# Mutations in a minibinder against a NIPSNAP domain-containing protein

The target is a NIPSNAP domain-containing protein from Actinomycetes.

Target sequence: MIYEVREYVAVPGRLPAIIKLFREVTLPLFDRHGMKVVSVGRTSFGDNSFNELVYVLQFSDLAELDAKWTAFLGDDDWADALSTYEADGPLHQSIRRRLVDPSPFSDA

Starting minibinder sequence: SSAFLKSLDFDEKEYERFFVAHKDDEEKILQYLDREYHRLISSSGGGGLSDSQEEQIFRYFIRLFVRLEEKYQ

All structures and binding effects described here are predictions, not measurements.

## Step 1: p.Arg59Leu

Arg59, in binder helix 4, rests against target Trp69. Its replacement by leucine is predicted to be deleterious, so the starting design remains the running best. Leucine still touches Trp69, while binder Asp51 shifts its packing from target His92 and Ser94 to Ile95. Binder Glu55 also comes close to target Glu4, and repulsion between these acids may contribute.

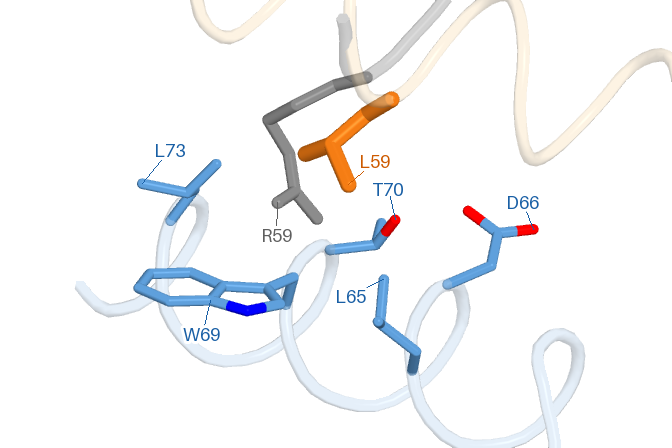
p.Arg59Leu near target Trp69 and Leu73, with the old side chain gray, the new one orange and target residues blue. These views use one predicted model apiece and draw its polar contacts as dashes; only those that persist from model to model count as bonds in the text.

## Step 2: p.Phe58Gly

Binder Phe58 lies against Arg97 and Leu99 on a target strand. With glycine here, the modelled interface deteriorates sharply. No reliable binding mode emerges, probably because glycine removes the ring's packing surface and also makes the helix more flexible.

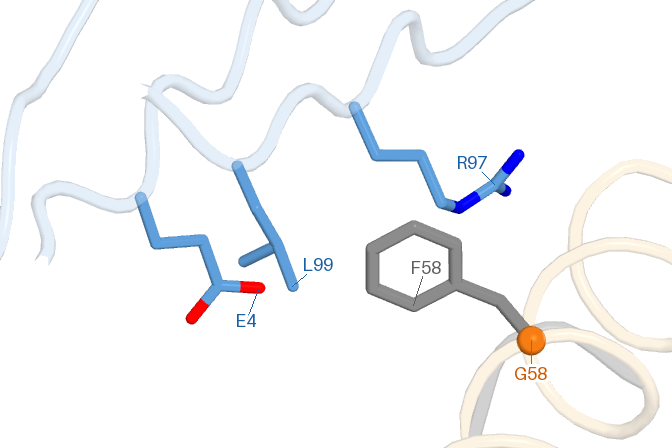
p.Phe58Gly, overlaid on the earlier design's pose, with target Glu4, Arg97 and Leu99.

## Step 3: p.Glu55Asp/p.Phe58Gly/p.Arg59Asn

Binder Glu55, which forms salt bridges with target Arg6 and Arg97, changes together with the packing residues Phe58 and Arg59. The modelled interaction gets weaker. Asp55 keeps only the Arg6 bridge, Gly58 merely grazes Arg97, and Asn59 hydrogen-bonds to that arginine, which loses its salt bridge to binder Glu54. A poorer hold on Arg97 is a plausible cause, although the contacts do not explain why this combination suffers less than Gly58 alone.

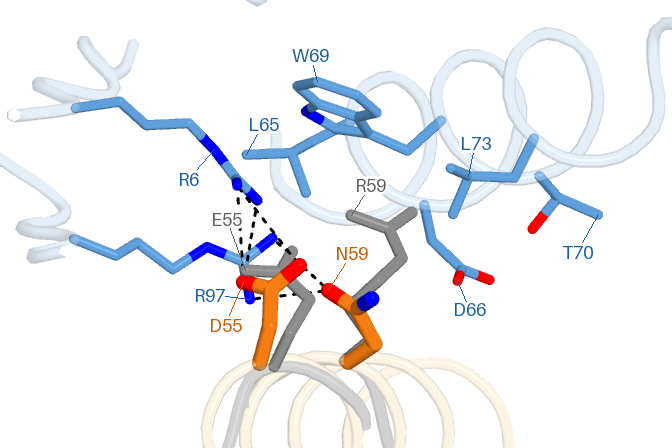
p.Glu55Asp/p.Arg59Asn with target Arg6, Trp69 and Arg97.

## Step 4: p.Glu55Gln

Glutamine preserves the size of binder Glu55 but removes the charge that pairs with target Arg6 and Arg97. The mutation is predicted to be deleterious. A hydrogen bond to Arg6 replaces the salt bridges, and a new one from binder Arg59 to target Thr70 does not compensate. The target's arginines appear to prefer an acidic partner.

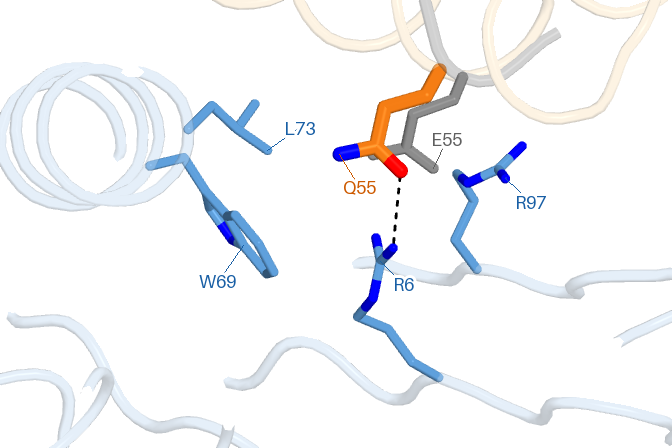
p.Glu55Gln beside target Arg6 and Arg97.

## Step 5: p.Phe58Trp

Binder Phe58, in contact with target Arg97 and Leu99, becomes tryptophan. The modelled interface improves, making this variant the running best. Trp58 retains those contacts, reaches target Arg98 and hydrogen-bonds to target Glu4, though binder Asp51 loses touch with target His92. The indole probably suits this site because it covers more of the strand and offers an NH donor that phenylalanine lacks.

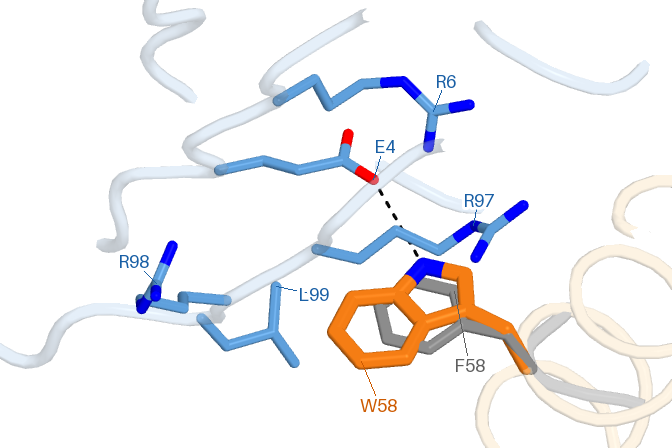
p.Phe58Trp with target Glu4, Arg97, Arg98 and Leu99.

## Step 6: p.Arg63His

In the running best, binder Arg63 lies against target Asp66, forms a salt bridge with it and hydrogen-bonds to target Thr70. Histidine is predicted to be neutral and is not adopted. It still touches and hydrogen-bonds to Asp66, suggesting that a polar partner can suffice without a salt bridge.

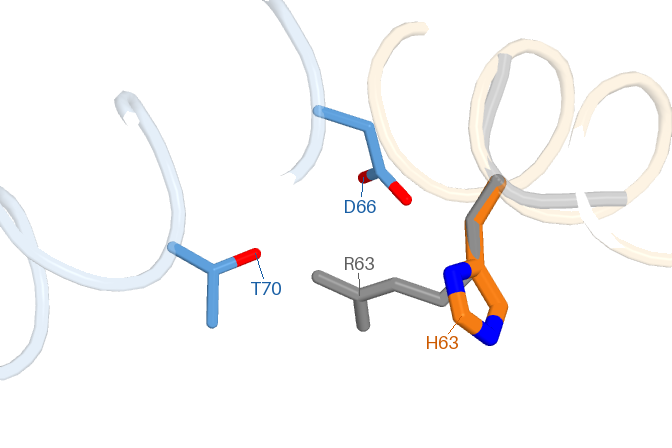
p.Arg63His beside target Asp66 and Thr70.

## Step 7: p.Glu55Trp/p.Arg59Leu/p.Val66Ile

Binder Glu55 pairs with target Arg6 and Arg97, binder Arg59 now touches target Trp69 and Leu73, and binder Val66 meets target Leu62 and Ala63. When all three change, the modelled interaction gets much weaker. The binder can no longer be placed with confidence. Steps 1 and 4 make Leu59 and the lost acid likely contributors, while the effect of Ile66 is unresolved.

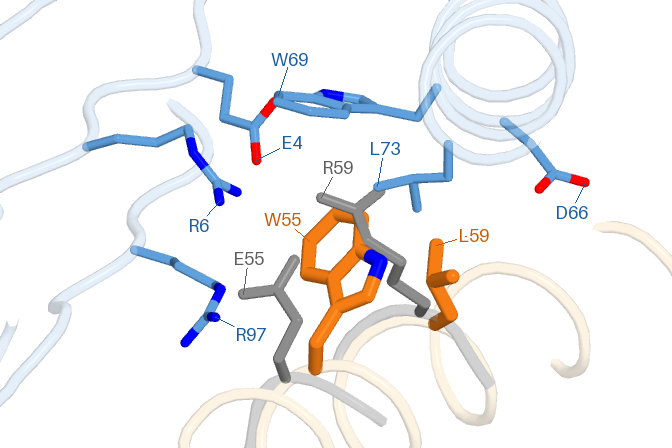
p.Glu55Trp/p.Arg59Leu with target Arg6, Trp69, Leu73 and Arg97.

## Step 8: p.Asp51Gly/p.Arg59Lys

Binder Asp51 hydrogen-bonds to the backbone of target Ser94 and, through its own backbone, to target Arg97; binder Arg59 leans on target Trp69 and Leu73, near the like charge of target Arg6. The pair of mutations is predicted to be strongly deleterious. Gly51 makes only glancing contact with Arg97, and Lys59 loses the packing while staying close to Arg6. Either loss, or both, could be responsible.

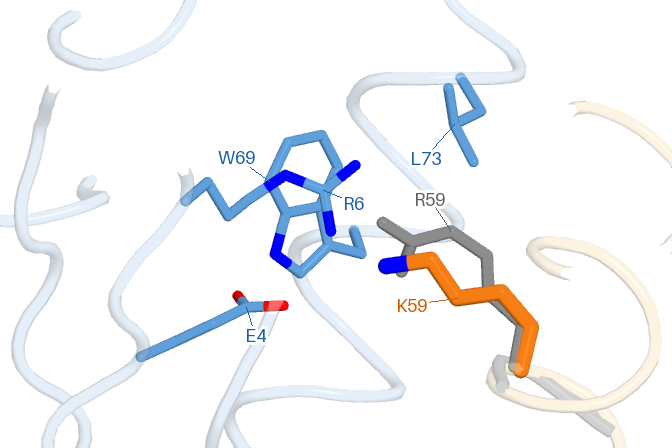
p.Arg59Lys with target Glu4, Arg6, Trp69 and Leu73.

## Step 9: p.Asp51Phe

Phenylalanine replaces binder Asp51, the hydrogen-bond partner of target Ser94 and Arg97. The predicted effect is neutral, and the running best stands. The ring lies along target His92, Gln93, Ser94 and Ile95, so broader packing may offset the lost hydrogen bonds.

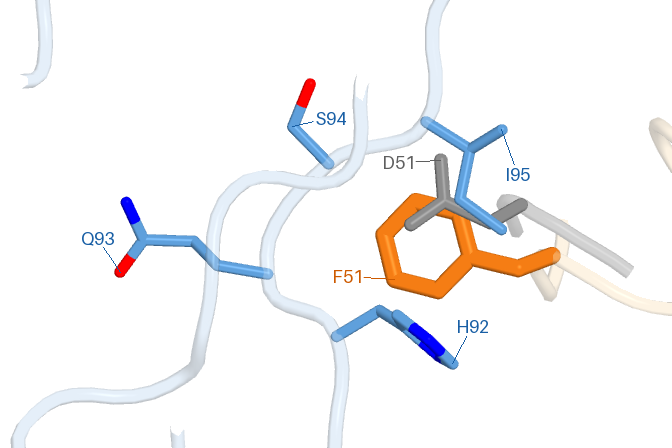
p.Asp51Phe alongside target His92 to Ile95.

## Step 10: p.Asp51Pro/p.Glu55Asp

Binder Asp51, bonded to target Ser94 and Arg97, becomes proline, and the acid that bridges target Arg6 and Arg97 is shortened. The modelled interaction gets stronger, and both mutations join Trp58 in the running best. Pro51 sits against target Ser94 and Ile95 and keeps the backbone bond to Arg97. Asp55 preserves the salt bridges, and binder Tyr37 regains a hydrogen bond to Arg97. Proline may supply a rigid, nonpolar surface early in the helix, but neither mutation is tested alone.

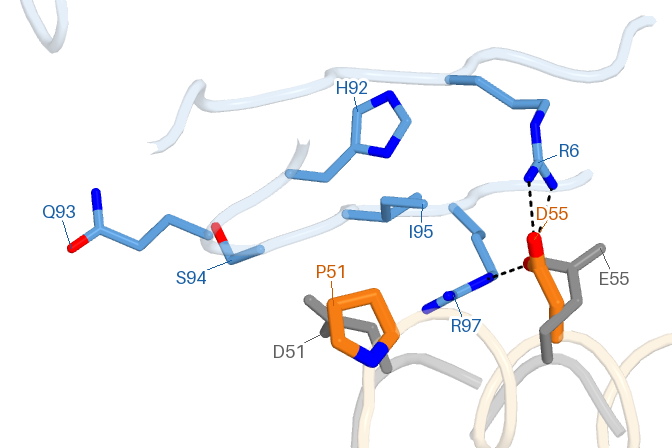
p.Asp51Pro/p.Glu55Asp with target Arg6, Ser94, Ile95 and Arg97.

## Step 11: p.Ser43Thr/p.Arg59Phe/p.Phe65Tyr

Binder Ser43 lies in a loop without lasting target contact, and binder Phe65 touches target Leu62. Binder Arg59 now meets target Trp69 and pairs with target Glu4, still close to target Arg6. Together the mutations are predicted to be beneficial, and all are carried forward.

Phe59 packs against target Trp69 and Leu73, Tyr65 keeps the Leu62 contact, and Thr43 stays off the interface. Binder Pro51 and Trp58 gain packing with target His92 and Glu4, respectively. An aromatic ring at position 59 plausibly fits the hydrophobic patch while relieving repulsion from Arg6, although its contribution is not isolated.

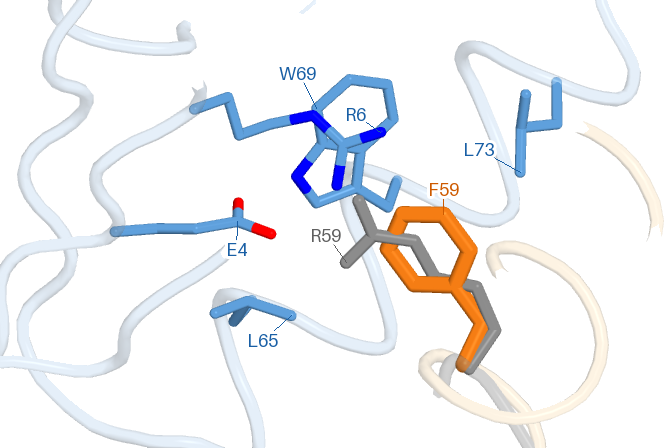
p.Arg59Phe with target Arg6, Trp69 and Leu73.

## Step 12: p.Glu26Lys/p.Arg63Lys

Binder Glu26 has no stable partner on the target, whereas binder Arg63 engages target Asp66 and Thr70. With lysine at both positions, the modelled interaction is about as strong as before, and the running best is retained. Lys63 keeps the salt bridge and hydrogen bond, apparently standing in for arginine. Elsewhere, binder Ile62 gains contact with target Leu99, and binder Tyr37 loses its bond to target Arg97.

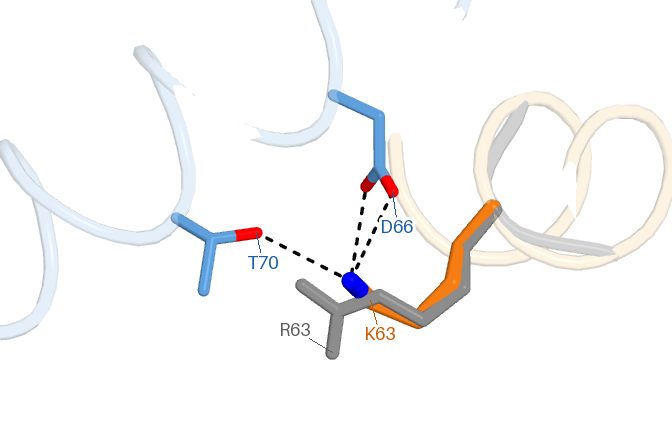
p.Arg63Lys beside target Asp66 and Thr70.

## Step 13: p.Lys6Arg/p.Arg63Lys

The same exchange opposite target Asp66 and Thr70 accompanies a mutation of binder Lys6, outside the interface in helix 1. The combination is predicted to be neutral and is not kept. The binder's new Arg6 makes no lasting target contact, and Lys63 again preserves the polar interactions, probably explaining the similarity.

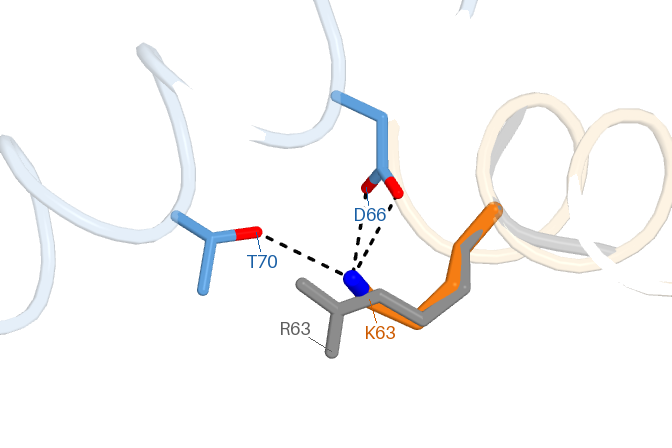
p.Arg63Lys with target Asp66 and Thr70.

## Step 14: p.Val20Ala/p.Arg63Lys

Binder Val20, in helix 2 without persistent target contact, is shortened while lysine again replaces the arginine facing target Asp66. The modelled interface neither improves nor deteriorates appreciably, leaving the running best in place. Ala20 stays off the target, and the contact changes of step 12 recur, perhaps balancing one another.

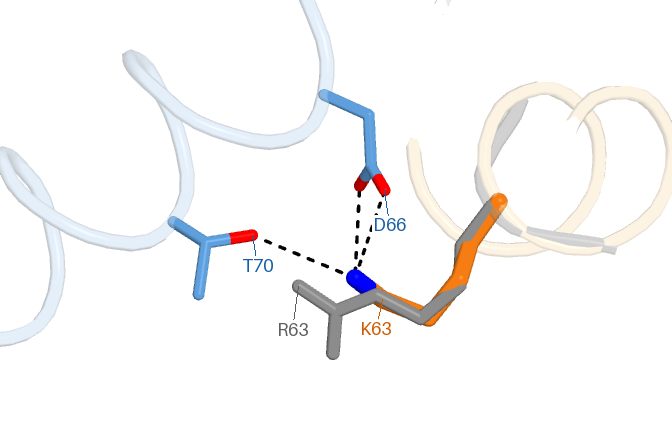
p.Arg63Lys near target Asp66 and Thr70.

## Step 15: p.Ser52Ala/p.Leu68His

Binder Ser52 and Leu68 belong to helix 4, but neither consistently touches the target. On their mutation the modelled interface deteriorates, and the variant is dropped. The new residues also lack stable target contacts, and binder Ile62 even gains one with target Leu99, so the contacts do not explain the result. Replacing leucine with polar histidine might disturb the binder's own packing.

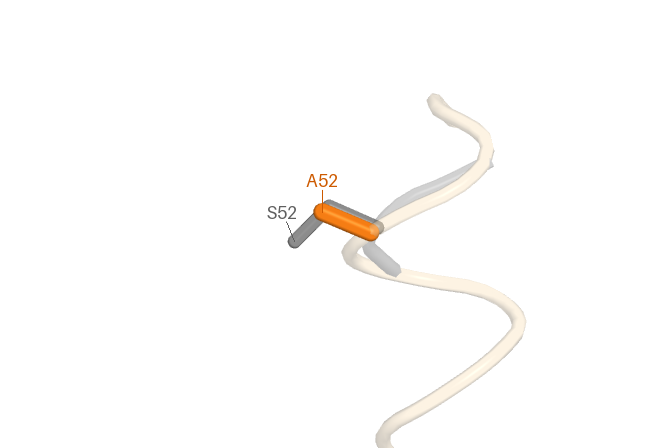
p.Ser52Ala, with no target residue near enough to draw.

## Step 16: p.Asp25Asn/p.Tyr60Phe/p.Arg63Lys

Binder Asp25, in a loop, and Tyr60, in helix 4, lack regular target contacts, unlike Arg63 opposite target Asp66 and Thr70. The set is predicted to be neutral and is not adopted. Asn25 and Phe60 remain uninvolved and the contacts change as in step 12, suggesting that these conservative substitutions are simply tolerated.

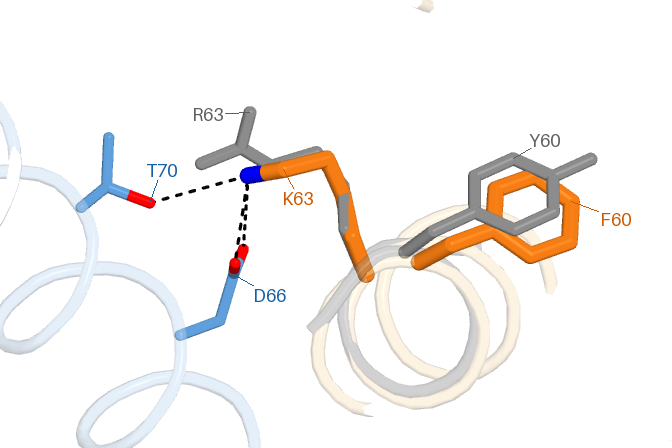
p.Tyr60Phe/p.Arg63Lys with target Asp66 and Thr70.

## The design carrying p.Ser43Thr/p.Asp51Pro/p.Glu55Asp/p.Phe58Trp/p.Arg59Phe/p.Phe65Tyr

The overall best design combines steps 5, 10 and 11. Its interface is confidently modelled and is predicted to be far better than that of the starting design.

Final sequence: SSAFLKSLDFDEKEYERFFVAHKDDEEKILQYLDREYHRLISTSGGGGLSPSQEDQIWFYFIRLYVRLEEKYQ

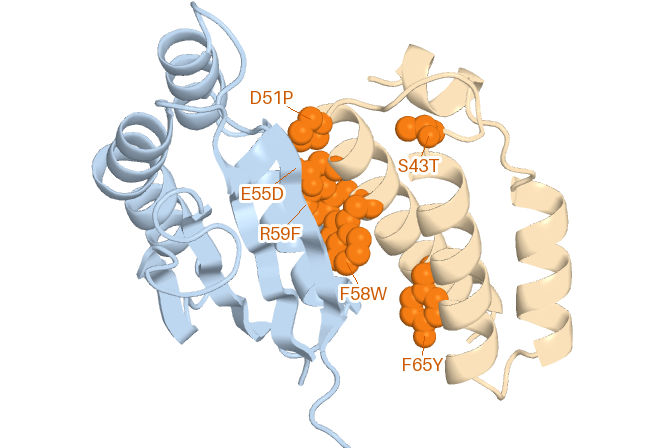
The final complex, with the target pale blue, the binder pale orange and side chains that differ from the start as orange spheres.

The predictions favor an interface carried by binder helix 4. Facing the target's strands, they favor tryptophan at position 58, covering Arg97 to Leu99 and bonding to Glu4, and an acid at position 55 to pair with Arg6 and Arg97. Binder Tyr37, Glu54 and the Pro51 backbone also hold target Arg97. Position 51 accepts varied side chains that contact the region around target Ser94, with proline favored in combination with Asp55.

Facing the target's helices, the favored combination sets binder Phe59 against Trp69 and Leu73, and binder Ile62, Tyr65 and Val66 against the nonpolar surface of target Leu62, Ala63 and Leu65. Binder position 63 accepts arginine, lysine or histidine as a partner for target Asp66.

The predictions disfavor glycine at binder position 58, loss of the charge at 55 and leucine at 59. They also argue against the pairs p.Asp51Gly/p.Arg59Lys and p.Ser52Ala/p.Leu68His, the latter a reminder that residues outside the contact surface are not always free to change.